Substitutions in a nanobody against a helix-turn-helix protein

The target is a helix-turn-helix type 11 domain-containing protein from Actinomycetota.

Target sequence: MNRTARLYALVEELRAAAPRPLTVAALAARFEISTRTVQRDLQALMQTGVPVRTTPGRGGGWSIAPEMTLPRSTSPPMKPRH

Starting nanobody, numbered sequentially along the chain: QVQLVETGGGLVQAGGSLRLSCATSGFSISDAFVGWYRQAPGKERELVASITIDGNTNYADSVKGRFTISRDNAKNTISLEMNSLKPDDTAVYYCNIHRFDGSAYSNWGQGTQVTVSS

Modelled complex:
């Protein structure tokens, strides 16, 4: 899987787990990649403006902030499947 | 327990320069994602400059060529040099840190106001 496809799949994994955070270790296991690669992917998402957040401590990890489920346009809300 | 103190903001005329500084305490900034963010009134907070754990820098298109982010791991400081400032750069500026080892990211502080007059 190339990096662009992996970044998209990473967003989808975080979205599917929301609001439950996923650890770097869990993401690394799911994608069969190193934890360092997951860290680089998460940084790439942050640098492109994806609203990720971290929850510290046990049971914590990475999640997509709730605004990711809102329309991306300044227009009135649109149906997600059109 | 990461503490961040932003300094260096102020009022400057368009075309001027400012240098922001972020003093960090509570853990090392090495092996962390570090960034400068800004928030103008009525707008969402946006990332304007960042350094990855590998040392790669990135800038928002609106500030490329004008802003320079740096970090000094020995002093636990993150800096933002801002040149050729424009009125559109007017905002409260914040630094933030994300580590990947299960420790907390820093909380948002008060920030430092940058005001660019024409």
């Amino acid at each position: 899987m190339n990096r662009t496809a992996r970044l998209y799949a990473l967003v989808e994994e975080l979205r599917a787990a929301a609001p439950r955070p996923l650890t770097v270790a869990a993401l690394a296991a799911r994608f069969e990649i190193s934890t360092r690669t997951v860290q680089r992917d998460l940084q790439a998402l942050m640098q492109t403006g994806v609203p990720v957040r971290t929850t510290p401590g046990r049971g914590g990890g990475w999640s997509i902030a709730p605004e990711m489920t809102l329309p991306r346009s300044t227009s009135p809300p649109m149906k997600p499947r059109h | 327990q990461v503490q961040l103190v932003e300094t260096g903001g102020g009022l400057v005329q368009a075309g001027g320069s400012l240098r922001l500084s972020c003093a960090t305490s509570g853990f090392s900034i090495s092996d962390a994602f570090v960034g400068w963010y800004r928030q103008a009134p009525g707008k969402e907070r946006e990332l304007v400059a960042s350094i990855t754990i590998d040392g790669n820098t990135n800038y928002a298109d609106s500030v490329k060529g004008r802003f320079t982010i740096s970090r000094d791991n020995a002093k636990n400081t993150i800096s933002l040099e801002m040149n050729s400032l424009k009125p559109d750069d007017t905002a409260v500026y914040y630094c933030n840190i994300h580590r990947f080892d299960g420790s907390a990211y820093s909380n948002w502080g008060q920030g430092t106001q940058v005001t660019v007059s024409s």

None of these binders has been made or tested, and all structures and binding effects are predictions.

1. Does I53F, in CDR2, leave the target bound more firmly than the starting design does? The binder's Ile53 packs against target Arg36, Gln39 and Gln43, with a backbone hydrogen bond to Gln43. Yes, more firmly, by prediction, and this mutant becomes the parent. Phe53 keeps those contacts and adds Arg40, probably because a broad ring lies well against long side chains. The pose also shifts: binder Asn56, Phe100 and Ala104 gain backbone hydrogen bonds, while binder Asp54 loses its salt bridge to Arg36 and Tyr105 leaves target Thr54.

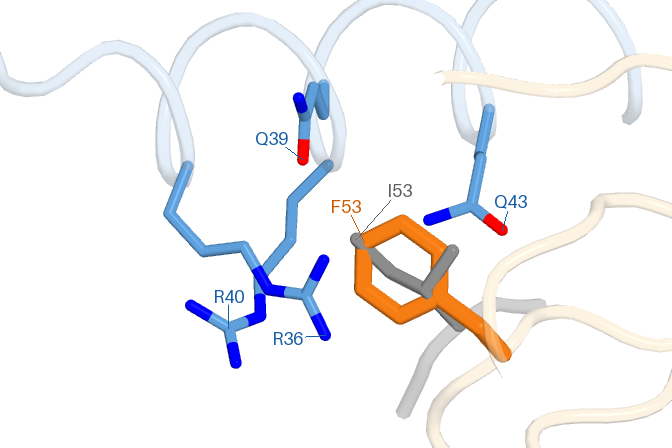
I53F beside target Arg36, Gln39, Arg40 and Gln43, with the old side chain gray, the new one orange and target residues blue. Each close-up shows one of several predicted models, with close polar atoms joined by dashes; only those that persist from model to model count as bonds in the text.

2. Does binding rise after Y105S, in CDR3, where the parent's Tyr105 now rests on target Pro56? Yes, predicted binding rises, and Y105S is carried forward. Ser105 only grazes target Thr54 and Pro56, and binder Ala104 loses its backbone hydrogen bond to Thr54. The contacts do not explain the gain.

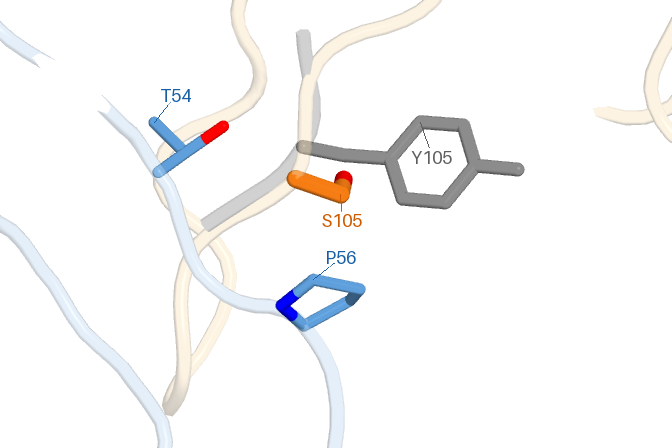
Y105S beside target Thr54 and Pro56.

3. Is the CDR3 pair F100S and S105T expected to enhance or reduce affinity? Binder Phe100 packs against target Gln39, Leu42, Gln43, Met46 and Trp62, while Ser105 skims Thr54 and Pro56. It is expected to reduce affinity sharply, and no reliable pose emerges. Removing the ring from a largely hydrophobic patch is the likely cause, though the two substitutions are not separated.

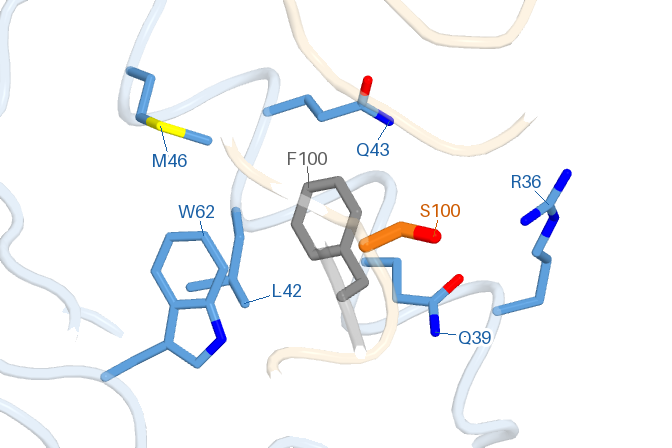
F100S overlaid on the parent's pose, near target Gln39, Leu42, Gln43, Met46 and Trp62.

4. Are H98K and A104G, both in CDR3, a good or bad idea for binding? Binder His98 lies against target Met46 and Trp62, and Ala104 against Thr54, Gly61 and Trp62. A good idea: predicted affinity rises, and both enter the parent. Lys98 keeps the same partners, while Gly104 only brushes Thr54, Pro56 and Trp62. Lysine's flexible chain may suit the tryptophan ring, or glycine may relax the loop, but neither can be credited alone.

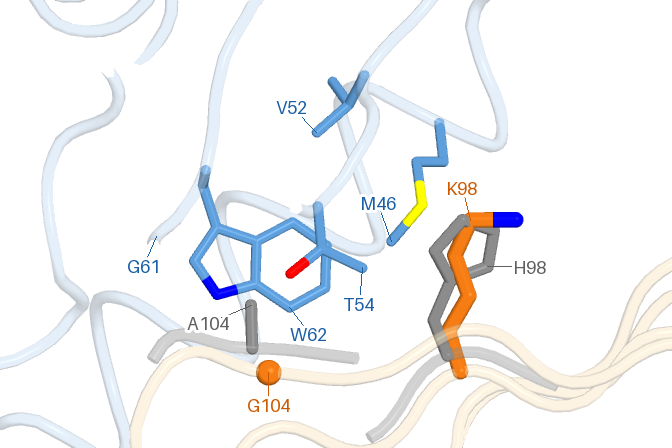
H98K and A104G near target Met46, Val52, Thr54, Gly61 and Trp62.

5. Does S103P, in CDR3, give a firmer hold than the parent has? Binder Ser103 makes a backbone hydrogen bond to target Thr54, hydrogen-bonds to the backbone of Gly57, and packs against Pro56 and Gly60. No, the predicted hold is about as firm, so serine stays. Pro103 loses both hydrogen bonds but sits against Pro56, Gly57 and Gly60; its packing or rigidity may offset the loss.

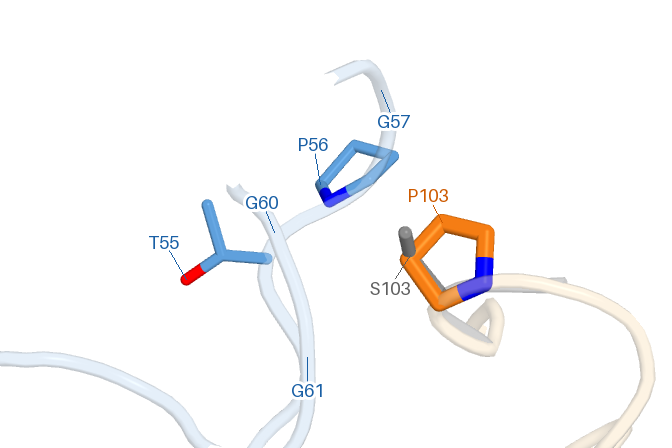
S103P beside target Pro56, Gly57 and Gly60.

6. Does binding rise when K98F replaces the binder's lysine lying against target Met46 and Trp62? No, predicted binding falls. Phe98 keeps both partners and adds Thr54, so an extra contact is no guarantee of improvement. A flexible, charged side chain may fit here better than a rigid ring.

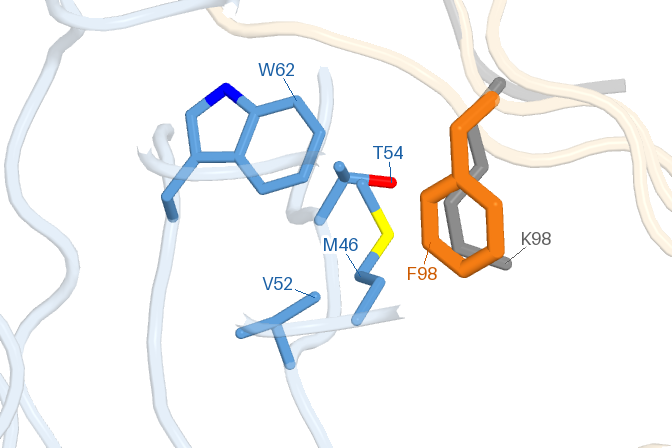
K98F near target Met46, Val52, Thr54 and Trp62.

7. Should the CDR2 pair F53Y and N58F enhance or reduce affinity? Binder Phe53 covers target Arg36, Gln39, Arg40 and Gln43, and Asn58 touches Gln47. A large reduction is expected, and the mutant cannot be placed on the target with confidence. Either the added hydroxyl or the new ring beside Gln47 could be responsible.

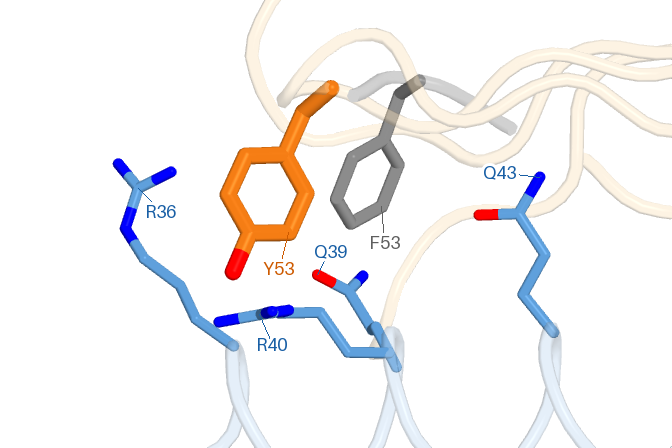
F53Y beside target Arg36, Gln39, Arg40 and Gln43.

8. Is V34G a good or bad idea, given that Val34, in the binder's CDR1, has no steady target contact? Neither, really: predicted binding holds steady, and the parent is unchanged. Gly34 makes no lasting contact either, which probably explains the tolerance.

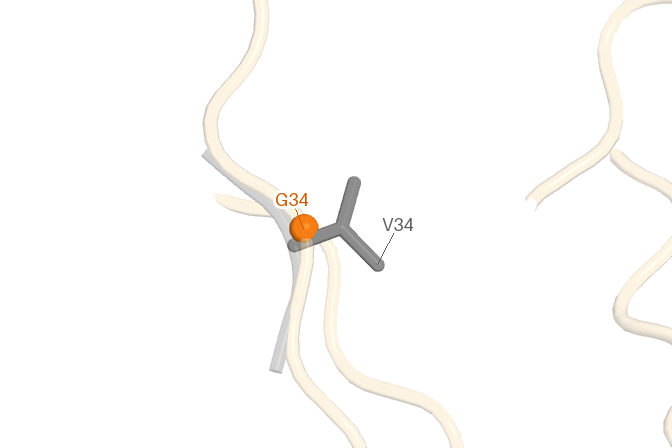
V34G, with no target residue close enough to be drawn.

9. Is the target held more firmly after S28T, at another CDR1 position without a consistent target contact? No, about as firmly in the prediction, and Ser28 remains. Thr28 also stays off the target, so its extra methyl group presumably has nothing to engage.

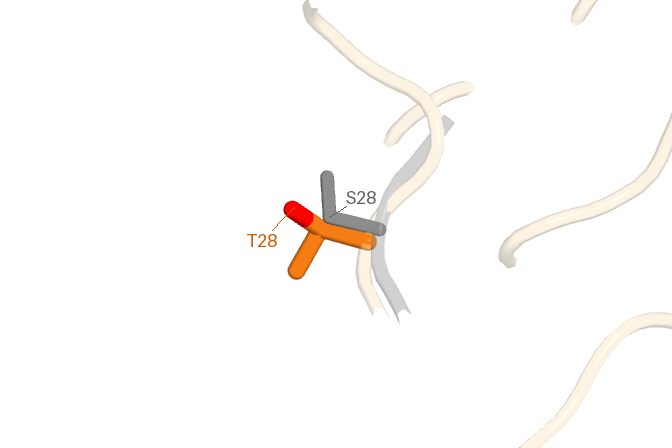
S28T, with no target residue near enough to appear.

10. Does binding rise with F53M, which replaces the binder's ring lying across target Arg36, Gln39, Arg40 and Gln43? No, it is predicted to fall. Met53 keeps the backbone hydrogen bond to Gln43 and most of the packing but misses Arg40. A slender chain seems to cover this surface less well than a flat ring.

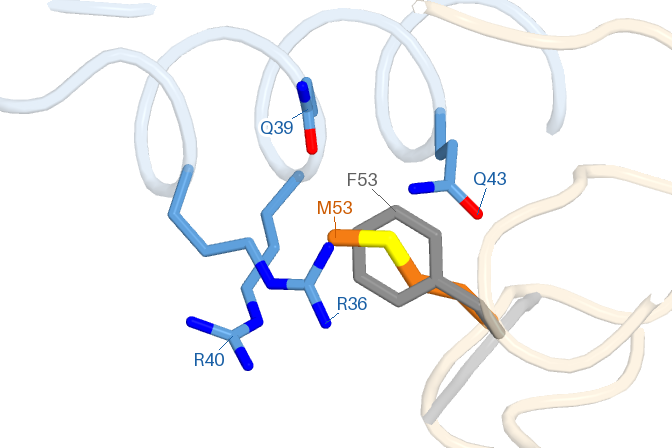
F53M beside target Arg36, Gln39, Arg40 and Gln43.

11. Is F53I, which puts isoleucine back on that same stretch of target helix, expected to enhance or reduce affinity? It is expected to reduce it. Ile53 retains Arg36 and Gln43, including the backbone hydrogen bond, but loses Gln39 and Arg40. Binder Asp54 regains its salt bridge to Arg36, apparently too little to make up for the ring.

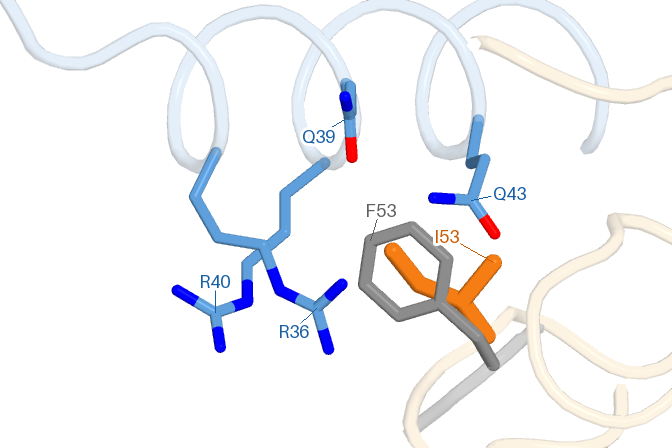
F53I beside target Arg36, Gln39, Arg40 and Gln43.

12. Is D31L, in CDR1, a good or bad idea when the parent's Asp31 forms a salt bridge with target Arg36? A bad idea: predicted binding drops steeply, with no dependable pose. Leucine is similar in size but uncharged, which suggests that the charge pairing helps position the nanobody.

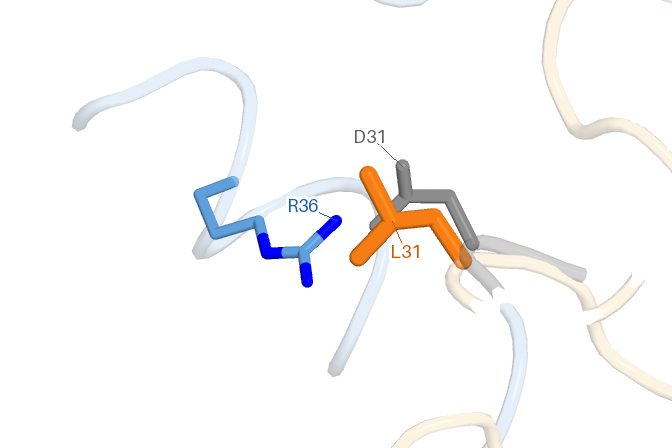
D31L overlaid on the parent's pose, beside target Arg36.

13. Does N56W, in CDR2, tighten the hold at a position where binder Asn56 makes a backbone hydrogen bond to target Gln47? No, the predicted hold is far weaker. Trp56 keeps that bond, and binder Asn58 even gains one to the backbone of Gln47. The contacts leave the loss unexplained, though the bulky indole may sit poorly in this loop.

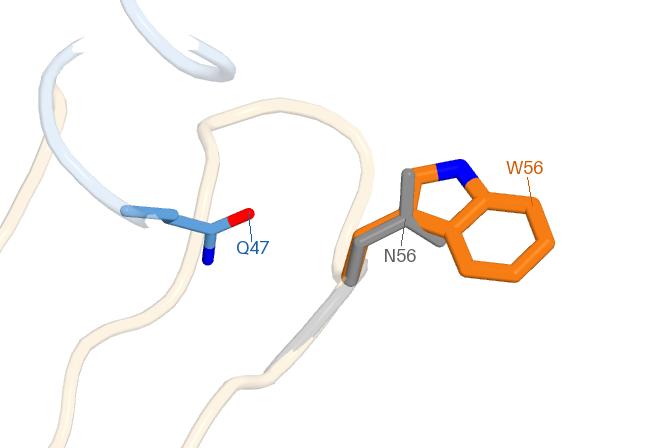
N56W beside target Gln47.

14. Does binding rise after S106T, in CDR3, where binder Ser106 just brushes target Thr54? No, predicted binding stays about flat, and the parent stands. Thr106 hydrogen-bonds to Thr54 through both backbone and side chain. Such bonds may gain little because they replace bonds to water.

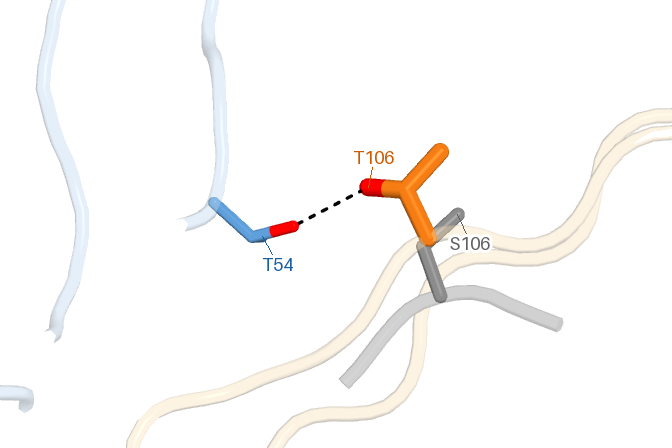
S106T beside target Thr54.

15. Are F53W and N56M together expected to enhance or reduce affinity? Binder Phe53 spans target Arg36, Gln39, Arg40 and Gln43, while the backbone of Asn56 bonds to Gln47. They are expected to reduce it greatly, leaving no trustworthy pose. Tryptophan may be too large at 53, but position 56 has already proved sensitive on its own, so the cause is unresolved.

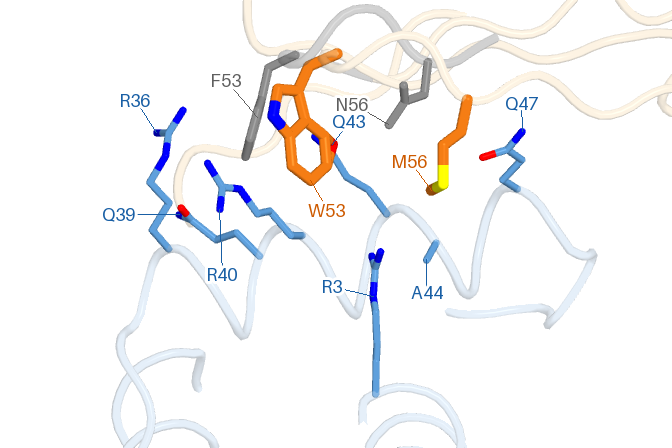
F53W and N56M near target Arg36, Gln39, Arg40, Gln43 and Gln47.

16. Is pairing S103H with G104N a good or bad idea? Binder Ser103 hydrogen-bonds to target Thr54 and Gly57 and packs against Pro56 and Gly60; Gly104 lightly touches Thr54, Pro56 and Trp62. A bad idea, as predicted binding drops. His103 only grazes Pro56 and Gly57, and Asn104 only Pro56. Proline shed the same hydrogen bonds without penalty, so looser packing or the loss of glycine is the likelier cause.

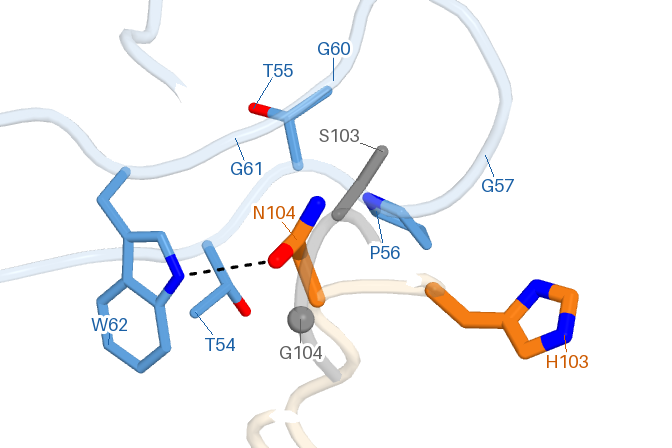
S103H and G104N near target Thr54, Pro56, Gly57, Gly60 and Trp62.

17. Does F100I bind more firmly than the parent, whose Phe100 nestles among target Gln39, Leu42, Gln43, Met46 and Trp62? No, far less firmly, by prediction. Ile100 still touches Gln39, Gln43 and Trp62 but misses Leu42 and Met46, and binder Lys98 loses Trp62. Backbone hydrogen bonds from Ile100 to Gln39 and from binder Gly102 to target Val24 do not compensate. The site seems to need the ring's reach as well as its hydrophobicity.

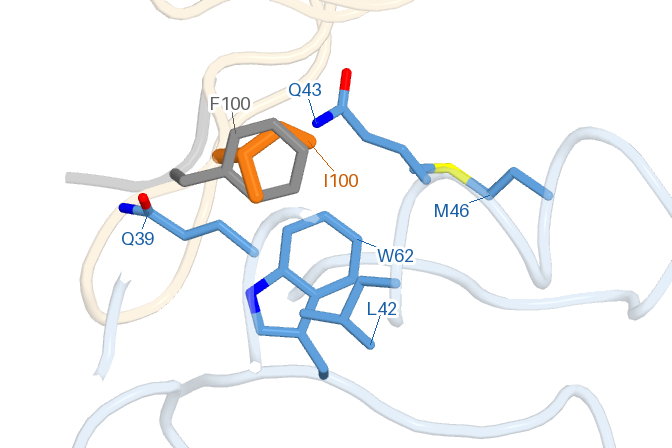
F100I among target Gln39, Leu42, Gln43, Met46 and Trp62.

18. Does binding rise with D31Y and G104S? Binder Asp31 pairs with target Arg36, and Gly104 skims Thr54, Pro56 and Trp62. No, predicted binding falls sharply, and no convincing pose is found. Losing the salt bridge would fit the D31L result, although Ser104 may contribute.

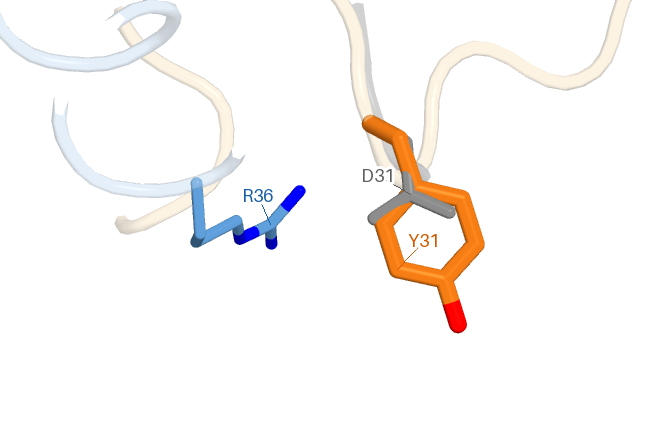
D31Y overlaid on the parent's pose, beside target Arg36.

The best design overall is mutant 4, carrying I53F, H98K, A104G and Y105S. It is predicted to bind far better than the starting nanobody, with a confidently modelled interface.

Final sequence: QVQLVETGGGLVQAGGSLRLSCATSGFSISDAFVGWYRQAPGKERELVASITFDGNTNYADSVKGRFTISRDNAKNTISLEMNSLKPDDTAVYYCNIKRFDGSGSSNWGQGTQVTVSS

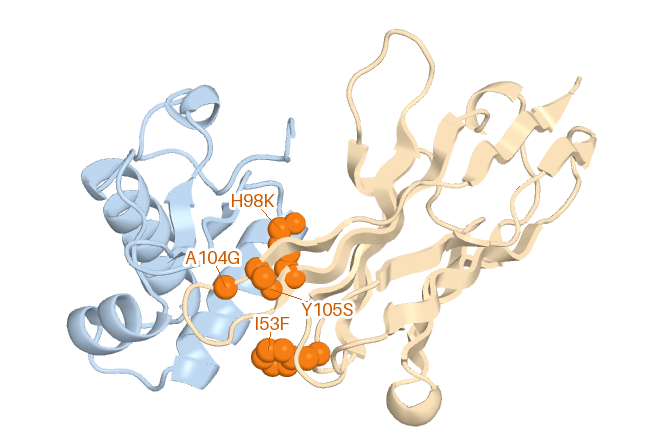
The whole final complex, with the target pale blue, the binder pale orange and side chains that differ from the start as orange spheres.

For this target, the predictions favor phenylalanine at two binder positions: 100, against target Leu42, Met46 and Trp62, and 53, across Arg36, Gln39, Arg40 and Gln43. They favor an acidic residue at 31 facing Arg36, lysine over phenylalanine at 98, and asparagine over tryptophan at 56. Binder Phe33, Ser50, Thr52 and Asn58 complete the contacts around target Gln43, Met46 and Gln47, and Asp54 pairs with Arg40, though none is varied alone. Near target Thr54 and Pro56, compact residues fare best: serine or proline at 103, serine at 105, and glycine at 104, which is tried only alongside Lys98.

The predictions argue against aliphatic replacements for Phe53 or Phe100, removing the charge at 31, and adding bulk at 56 or at 103 and 104 together. The substitutions tried at 28, 34 and 106 make little computed difference, even when they add hydrogen bonds.